Researcher: The target is a NIPSNAP domain-containing protein from Ketogulonicigenium vulgare, possibly a single domain of it: MILEITSYTPHDGMAEAVLAHRKRGCDVRAAMGLPRGDVYLLVDGTGPVVRWLCQYPDRAAFDADMAARALSPDFAVQREEMGKLIAGFSREVFTKE

The starting binder is a nanobody: QVQLQESGGGLVQAGGSLRLSCAVSGSISSLNSVDWYRQAPGKQRELVASLYSGGRTDYADSVKGRFTITRDNAKNTVYLQMNSLKPEDTAVYYCHARRFNLDSYDDTEHYWGQGTQVTVSS

Predicted structure:
Amino acid sequence: MILEITSYTPHDGMAEAVLAHRKRGCDVRAAMGLPRGDVYLLVDGTGPVVRWLCQYPDRAAFDADMAARALSPDFAVQREEMGKLIAGFSREVFTKE
Amino acid sequence: QVQLQESGGGLVQAGGSLRLSCAVSGSISSLNSVDWYRQAPGKQRELVASLYSGGRTDYADSVKGRFTITRDNAKNTVYLQMNSLKPEDTAVYYCHARRFNLDSYDDTEHYWGQGTQVTVSS
Repeated sequence: MILEITSYTPHDGMAEAVLAHRKRGCDVRAAMGLPRGDVYLLVDGTGPVVRWLCQYPDRAAFDADMAARALSPDFAVQREEMGKLIAGFSREVFTKE
Repeated sequence: QVQLQESGGGLVQAGGSLRLSCAVSGSISSLNSVDWYRQAPGKQRELVASLYSGGRTDYADSVKGRFTITRDNAKNTVYLQMNSLKPEDTAVYYCHARRFNLDSYDDTEHYWGQGTQVTVSS
């Protein structure tokens, strides 16, 4: 099992916009036949306040997902719009032990 | 392949003004931010100002109201206008840029200039 986490640091006052936009990104993924993943809002702690989490059965499934999203025009629109709302971005990939 | 080149540093008296330039090779529109950092001798490098692709700006508290970051798309250049300079502003100033890779394994690309010296005499 692979877990992908992407973390979004909104511009001041943009947390709700980033959250809504990332949820729309899940709809784009579903339309492509990809797993939607889940969007989380940080309620305690420090760090990026909007996060998206998605599980994959193995590394090959994750790599195929990455390749598919890189070729999608609809996801390219999502990336461009998100880039204007955020002050930071990170990706982390984990294996389930 | 983004390259950044700073210019405009120098010696200035306290209370004076200086404008730094950061020339960007490649398309400035492909960057998510262009930033200015500074590093005084014996101190850690600190963020001074950011200009984001959507036009938003952010400033360190120590420079708010005195420094202004702007962009000239026709010249592919970012400026830092520094007013009411203090001896504490003496540092090497670095241009920095970020590109967020929302769809690749590398999450953020970082580009650095070589720096330009600003010296504020009392």

Where do they meet?

Modeller: Mostly through the binder's CDR3 loop, which lies along the target's strand from Ala87 to Arg91 and reaches helical residues such as Phe62, Arg79 and Met82. CDR2 touches target His11. Numbering is sequential along each chain, not an antibody scheme. All structures and binding effects here are computed, not measured in a laboratory.

Researcher: The best design so far is our reference, beginning with this one. Which binds more strongly, the reference or a variant with asparagine in place of binder Tyr52?

Modeller: The reference, by a wide predicted margin. This CDR2 tyrosine rests against target His11 and Ala87, and the variant has no reliable placement. A small amide probably cannot cover the same surface.

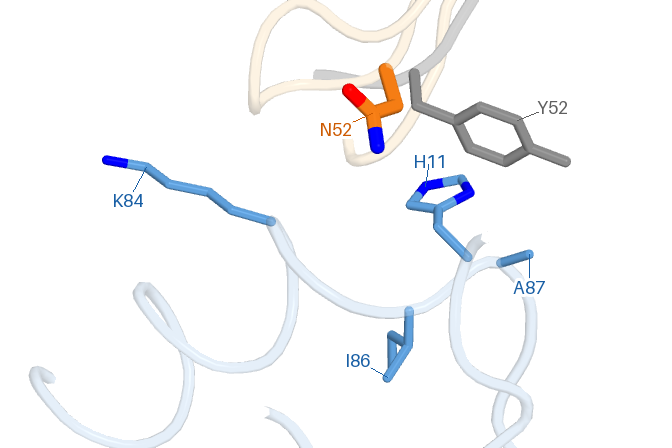
Asparagine in place of binder Tyr52 near target His11 and Ala87, with the old side chain gray, the new one orange and target residues blue. Throughout, dashed lines are the polar contacts of just the one model drawn; a bond that most other predictions lack is treated as absent in the text.

Researcher: Do phenylalanine in place of binder Arg98 and leucine in place of Tyr105 make the association less stable?

Modeller: Yes, it is predicted to be much less stable. Arg98 hydrogen-bonds to target Ala87's backbone, while Tyr105 touches target Phe62 and Met66 and hydrogen-bonds to Asp63. Neither new side chain can form such bonds, but with the pose uncertain, blame cannot be divided.

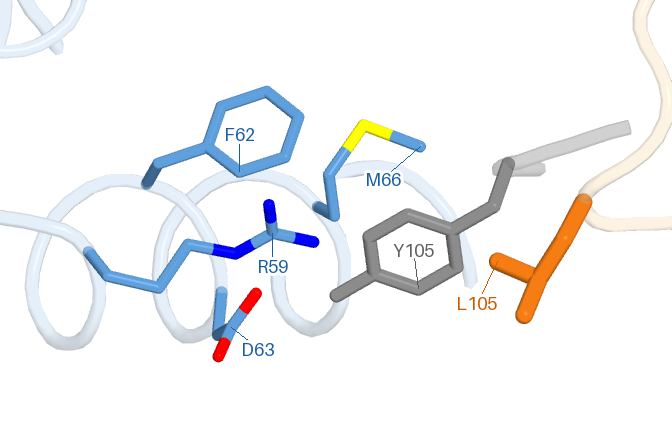
Leucine in place of binder Tyr105, with target Phe62, Asp63 and Met66.

Researcher: What follows from methionine in place of binder Leu102 and phenylalanine in place of Tyr105?

Modeller: Nothing: predicted binding is about the same, so the reference stays. Methionine keeps leucine's contacts with target Arg79, Met82 and Phe89, and the backbone bond to Arg91. Phenylalanine still meets target Phe62 and Met66 but loses the Asp63 bond, which therefore seems dispensable.

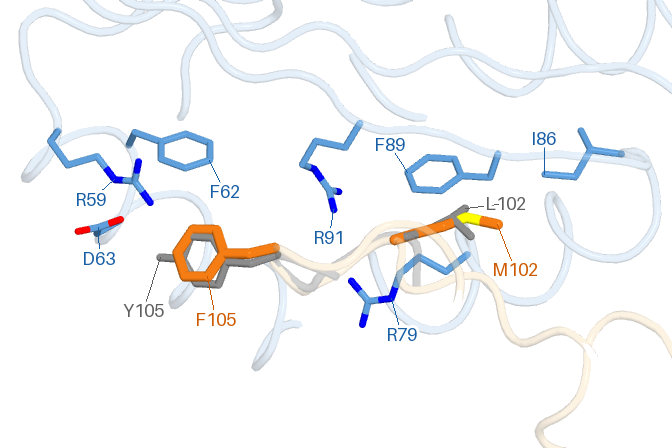
Methionine in place of binder Leu102 and phenylalanine in place of Tyr105, with target Phe62, Asp63, Arg79 and Phe89.

Researcher: Do proline in place of binder Ser104 and phenylalanine in place of Tyr105 weaken binding?

Modeller: Yes, greatly, in the prediction, and no dependable pose emerges. Ser104's backbone hydrogen-bonds to target Arg91, and proline restricts the backbone and lacks an amide hydrogen. Since the phenylalanine was tolerated in the previous trial, proline is the likelier cause, though it is not tried alone.

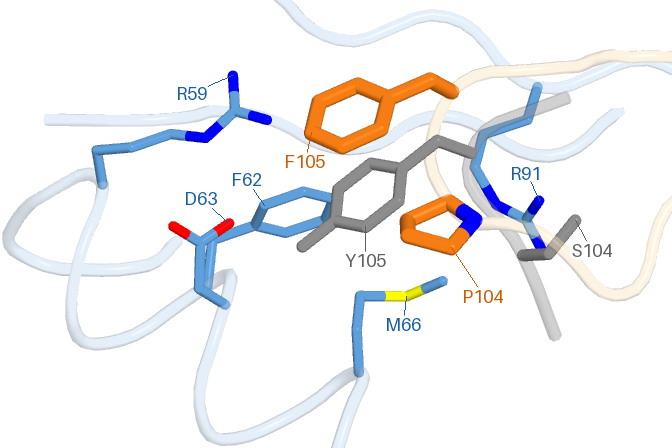
Proline in place of binder Ser104 and phenylalanine in place of Tyr105, with target Phe62, Met66 and Arg91.

Researcher: How do tyrosine in place of binder Arg56 and alanine in place of Phe100 rank against the reference?

Modeller: The reference is predicted to bind far more strongly. Arg56 touches target His11, and Phe100 covers target Ile86 through Phe89. Alanine would leave that stretch largely bare, but the variant's placement is unsure and either substitution could contribute.

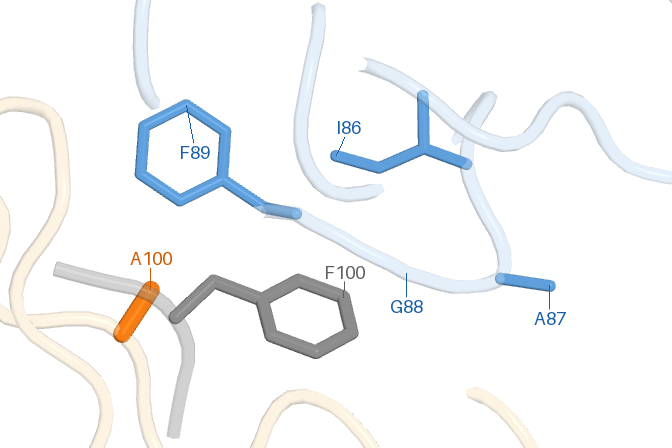
Alanine in place of binder Phe100, laid onto the earlier design's pose, with target Ile86 through Phe89.

Researcher: Does serine in place of binder Tyr52 destabilize the association?

Modeller: Yes, predicted stability falls and the pose is doubtful. Serine retains a hydroxyl but, like asparagine, has no ring, suggesting that the ring is what suits target His11 and Ala87.

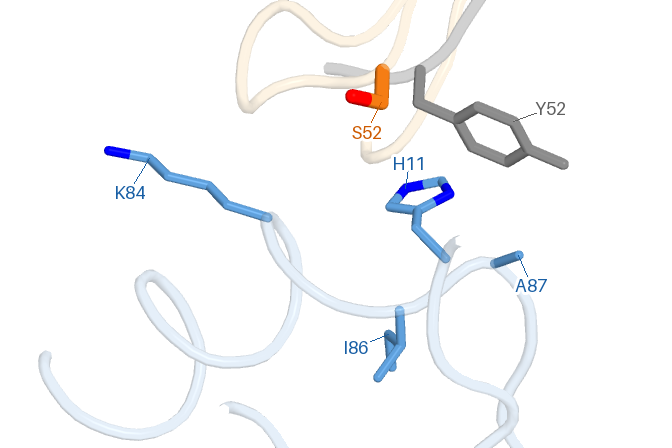
Serine in place of binder Tyr52, with target His11 and Ala87.

Researcher: A verdict on tyrosine in place of binder Asp103?

Modeller: Decline, as modelled. Asp103 lies against target Arg69 and Ala70 and forms a salt bridge with Arg79. The variant cannot be placed with confidence, but a bulky, neutral ring plausibly suits those arginines less than a negative charge does.

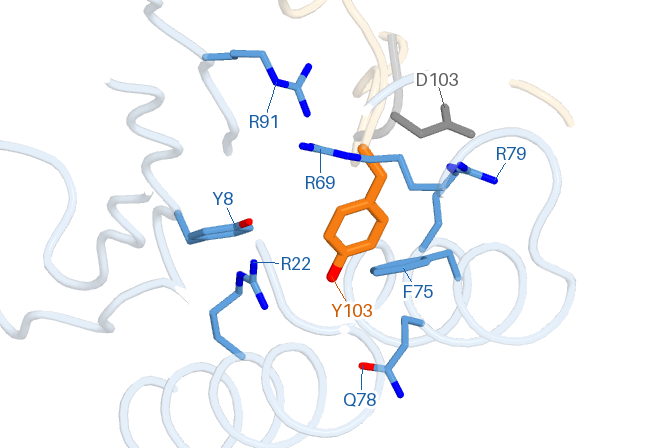
Tyrosine in place of binder Asp103, with target Arg69, Phe75 and Arg79.

Researcher: Is the binder weaker with isoleucine in place of its Phe100 and alanine in place of Asn101?

Modeller: Yes, it is predicted to be much weaker, with no trustworthy pose. Asn101 bonds to target Arg91 through its backbone, which alanine could also do. Losing the flat ring over target Ile86 through Phe89 may matter more, but this trial cannot separate the two.

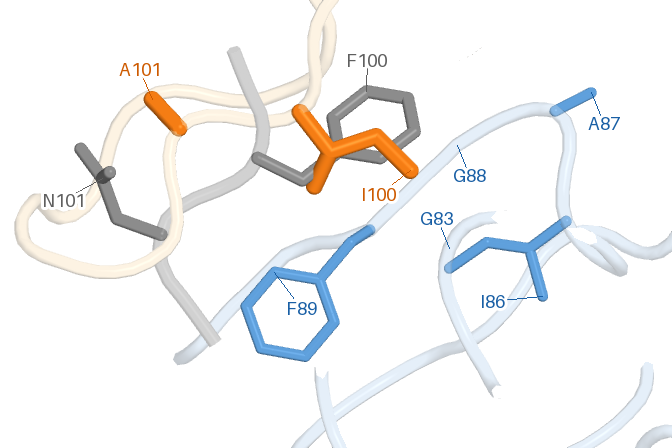
Isoleucine in place of binder Phe100 and alanine in place of Asn101, with target Ile86 through Phe89.

Researcher: Which is stronger, the reference or a variant with lysine in place of binder Arg56 and asparagine in place of Asp103?

Modeller: The reference, according to the prediction. Lysine preserves the charge beside target His11, whereas asparagine keeps aspartate's size but cannot form the salt bridge with target Arg79. That loss is a plausible cause, though the substitutions come together and the pose is unresolved.

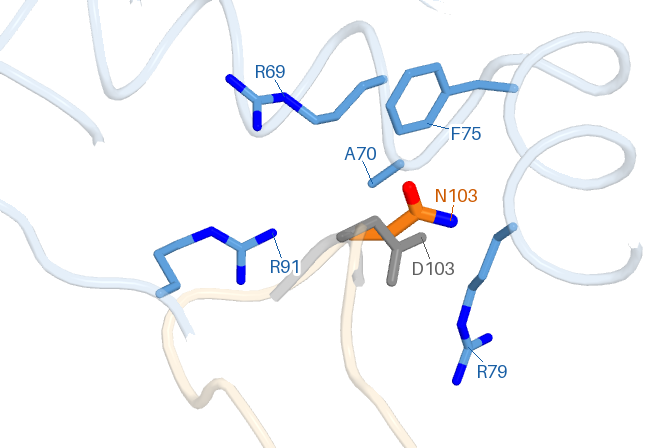
Asparagine in place of binder Asp103, with target Arg69, Ala70 and Arg79.

Researcher: Does tryptophan in place of binder Ser104 make the complex less stable?

Modeller: Yes, modelled stability drops, and the placement is unreliable. Serine's only contact is the backbone bond to target Arg91, so a large, rigid ring may disturb the loop that presents it.

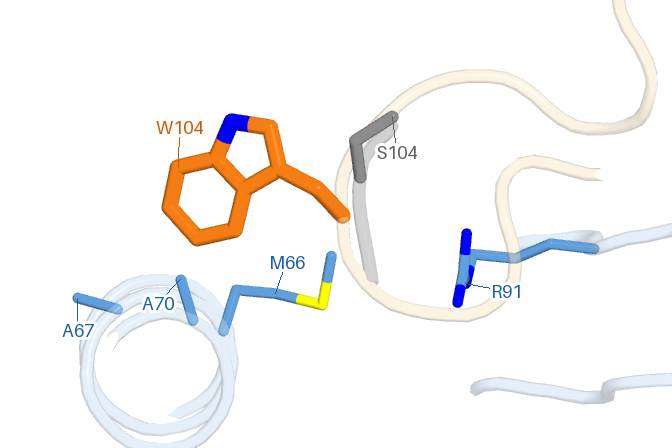
Tryptophan in place of binder Ser104, with target Met66, Ala70 and Arg91.

Researcher: The effect of alanine in place of binder Asp107?

Modeller: Improvement, as predicted, and this becomes the reference. Alanine keeps the packing against target Phe89, Ser90 and Arg91 while giving up a hydrogen bond to Arg91's backbone. Perhaps stripping water from the aspartate cost more than that bond repaid.

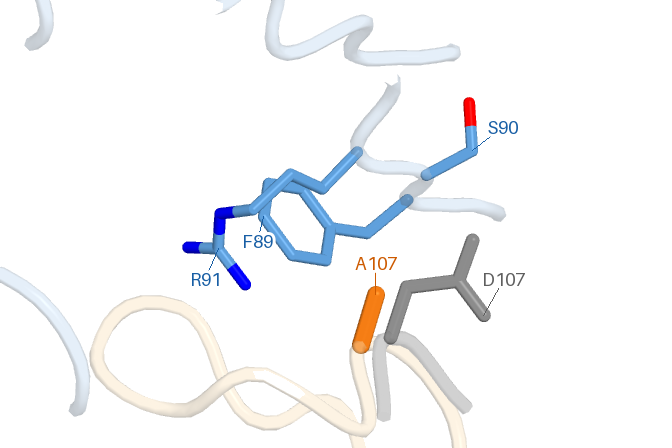
Alanine in place of binder Asp107, with target Phe89, Ser90 and Arg91.

Researcher: Does leucine in place of binder Phe100 make a weaker binder?

Modeller: Yes, weaker in the prediction, and without a clear pose. Leucine is hydrophobic too, so the target's Ile86 to Phe89 stretch seems to favor a broad, flat ring.

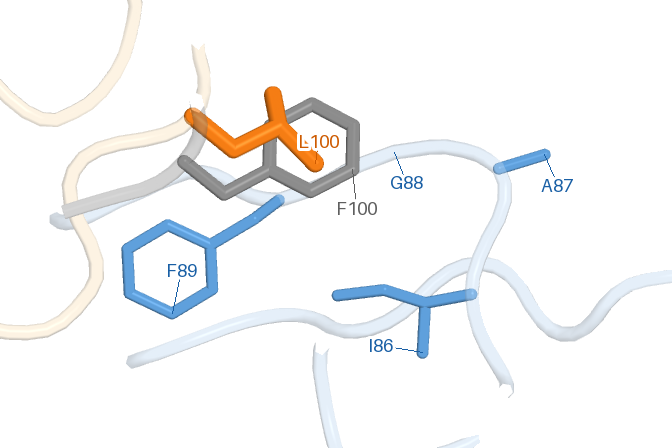
Leucine in place of binder Phe100, with target Ile86 through Phe89.

Researcher: How does arginine in place of binder Ser104 rank against the reference?

Modeller: The variant is predicted to bind more strongly and becomes the reference, carrying Ala107 along. Both residues make just the backbone bond to target Arg91, so the contacts do not explain the gain.

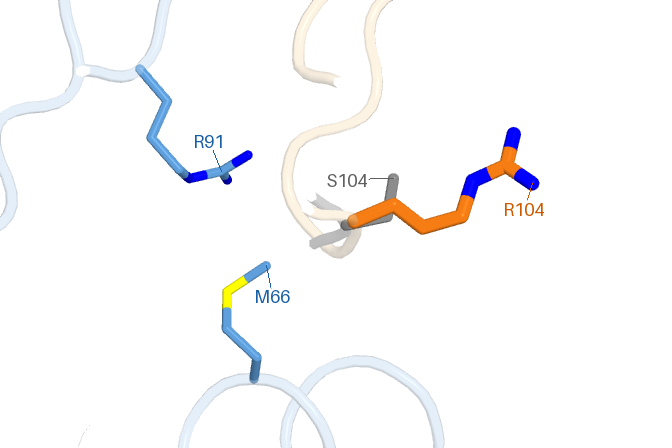
Arginine in place of binder Ser104, with target Met66 and Arg91.

Researcher: With Arg104 present, does leucine in place of binder Phe100 destabilize the association?

Modeller: Yes, sharply, in the model, and again the pose is uncertain. The ring's contact with target Ile86 through Phe89 appears to matter in both backgrounds.

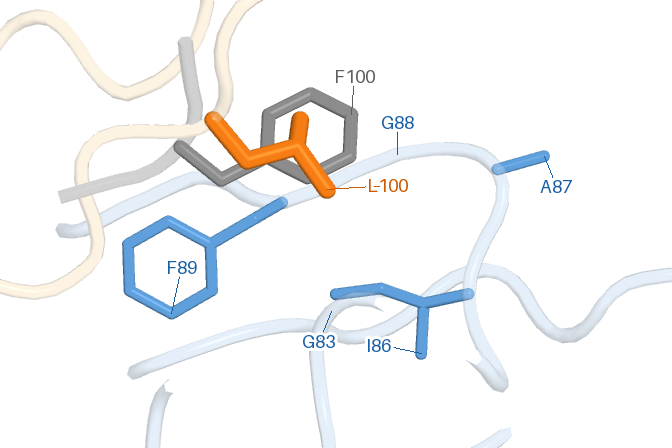
Leucine in place of binder Phe100, with target Gly83 and Ile86 through Phe89.

Researcher: A verdict on leucine in place of binder Asp103?

Modeller: Decline, a large predicted one, with no credible placement. Here Asp103 touches target Arg69, Ala70 and Phe75 and pairs with Arg79. Tyrosine, asparagine and leucine differ widely, yet all lack the charge, which points to the salt bridge.

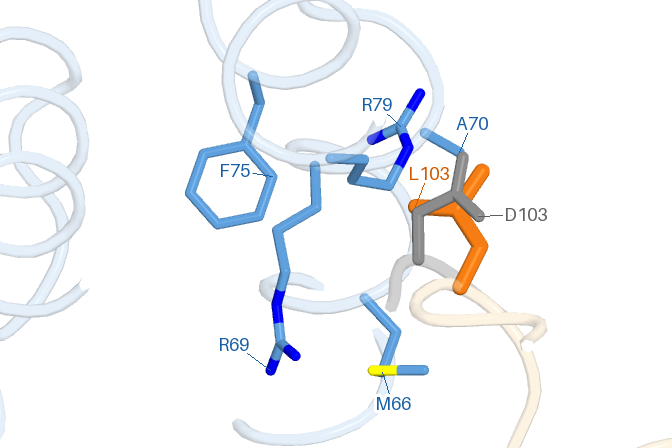
Leucine in place of binder Asp103, with target Arg69, Phe75 and Arg79.

Researcher: Do phenylalanine in place of binder Leu102 and isoleucine in place of Tyr105 weaken binding?

Modeller: No, predicted binding is stronger, and both join the reference. Phe102 keeps leucine's contacts with target Tyr8, Arg79, Met82, Phe89 and Arg91, and trades Phe75 for Ile86. Ile105 still touches target Phe62 but loses Met66 and Asp63. The ring may fill its largely hydrophobic pocket better, though neither substitution can be credited alone.

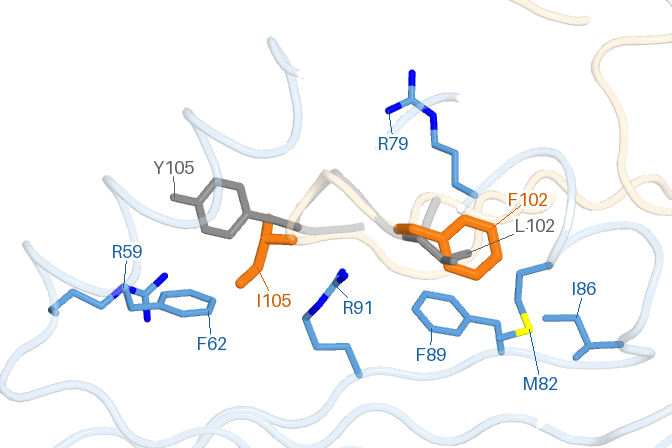
Phenylalanine in place of binder Leu102 and isoleucine in place of Tyr105, with target Phe62, Met82, Ile86 and Phe89.

Researcher: Which binds more strongly, the reference or a variant with isoleucine in place of binder Arg104?

Modeller: The reference, by far, in the prediction. Isoleucine keeps the backbone bond to target Arg91, but binder Asn101 loses its own. Binder Phe100 also leaves target Ala87, and binder Phe102 leaves target Tyr8. A side chain branched close to the backbone may shift the loop.

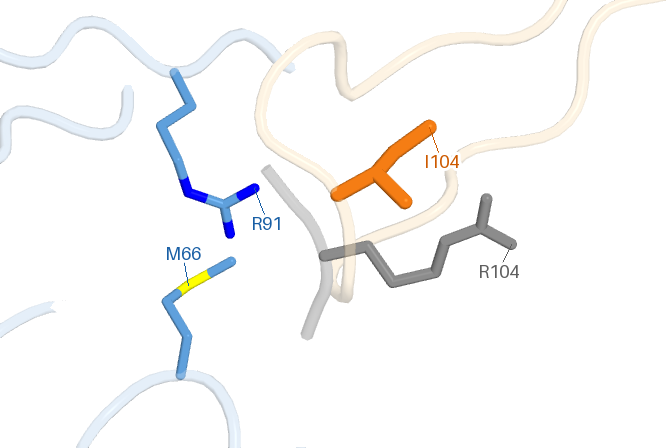
Isoleucine in place of binder Arg104, with target Met66 and Arg91.

Researcher: Is the association less stable with isoleucine in place of binder Arg104 and glycine in place of Ala107 together?

Modeller: Yes, it is predicted to be less stable. Ile104 keeps its backbone bond, but glycine only grazes target Phe89 and Arg91 and loses Ser90. Binder Arg56, Phe100 and Asn101 lose contacts with target Asp12, Ala87 and Arg91, respectively. Binder Phe100 gains target Gly83, and binder Phe102 gains a backbone bond to target Arg79. The drop is smaller than with isoleucine alone, perhaps because glycine lets the loop resettle.

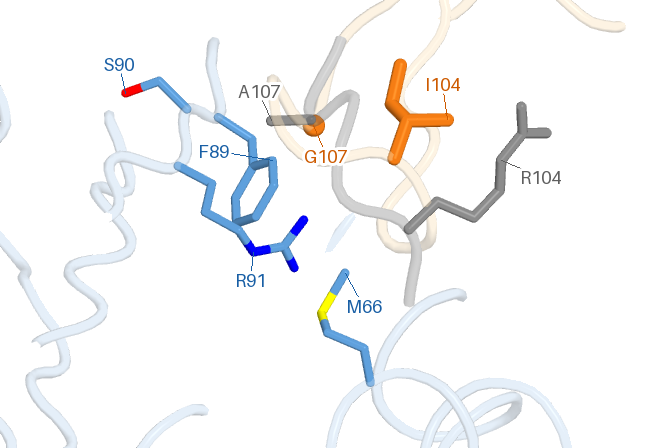
Isoleucine in place of binder Arg104 and glycine in place of Ala107, with target Met66 and Phe89 through Arg91.

Researcher: The consequence of tyrosine in place of binder Phe102?

Modeller: Decline, as computed. Tyrosine keeps most contacts and adds a backbone hydrogen bond to target Arg69, but loses target Tyr8. Its hydroxyl may fit poorly in a pocket lined by target Met82, Ile86 and Phe89.

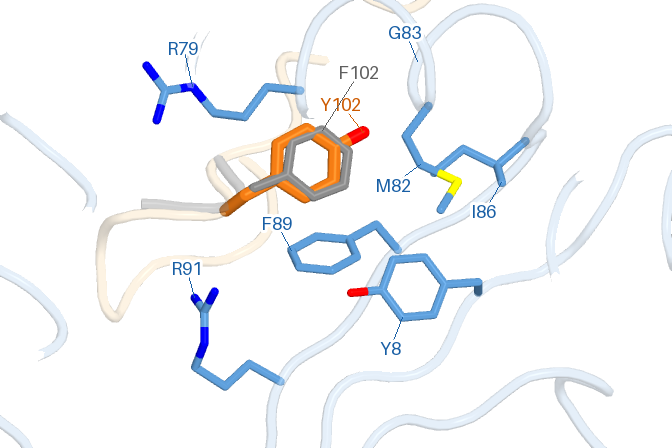
Tyrosine in place of binder Phe102, with target Tyr8, Met82, Ile86 and Phe89.

Researcher: Which design is best overall?

Modeller: The one carrying Phe102, Arg104, Ile105 and Ala107. It is predicted to bind far better than the start, with moderate confidence in its interface: QVQLQESGGGLVQAGGSLRLSCAVSGSISSLNSVDWYRQAPGKQRELVASLYSGGRTDYADSVKGRFTITRDNAKNTVYLQMNSLKPEDTAVYYCHARRFNFDRIDATEHYWGQGTQVTVSS

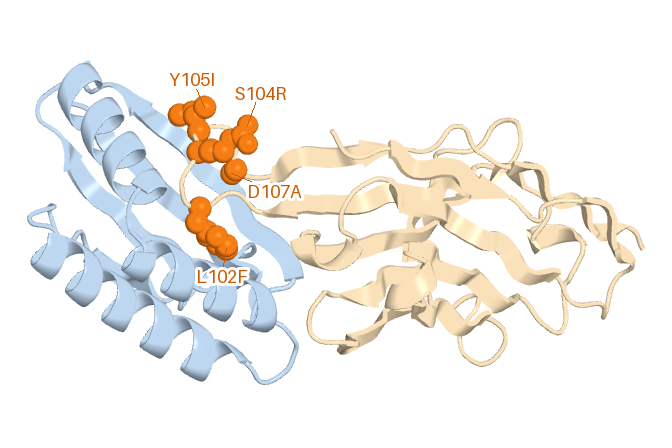
The whole final complex, with the target pale blue, the binder pale orange and side chains that differ from the start as orange spheres.

Researcher: What does this target want from a binder?

Modeller: The predictions favor a CDR3 held to the target's strand by hydrogen bonds involving the backbone, from binder positions 98, 101, 102, 104 and 108. They favor aromatic rings at binder 52, against target His11 and Ala87, and at binder 100, over target Ile86 through Phe89. Binder 103 needs a negative charge facing target Arg79.

Binder 102 suits a hydrophobic side chain beside target Met82 and Phe89, with phenylalanine at 102 and isoleucine at 105 the best pairing tried. Alanine beats aspartate at binder 107, and arginine does best at 104, for reasons unclear. The predictions argue against shrinking the rings at 52 and 100, neutralizing 103, tyrosine at 102, and tryptophan, isoleucine or probably proline at 104.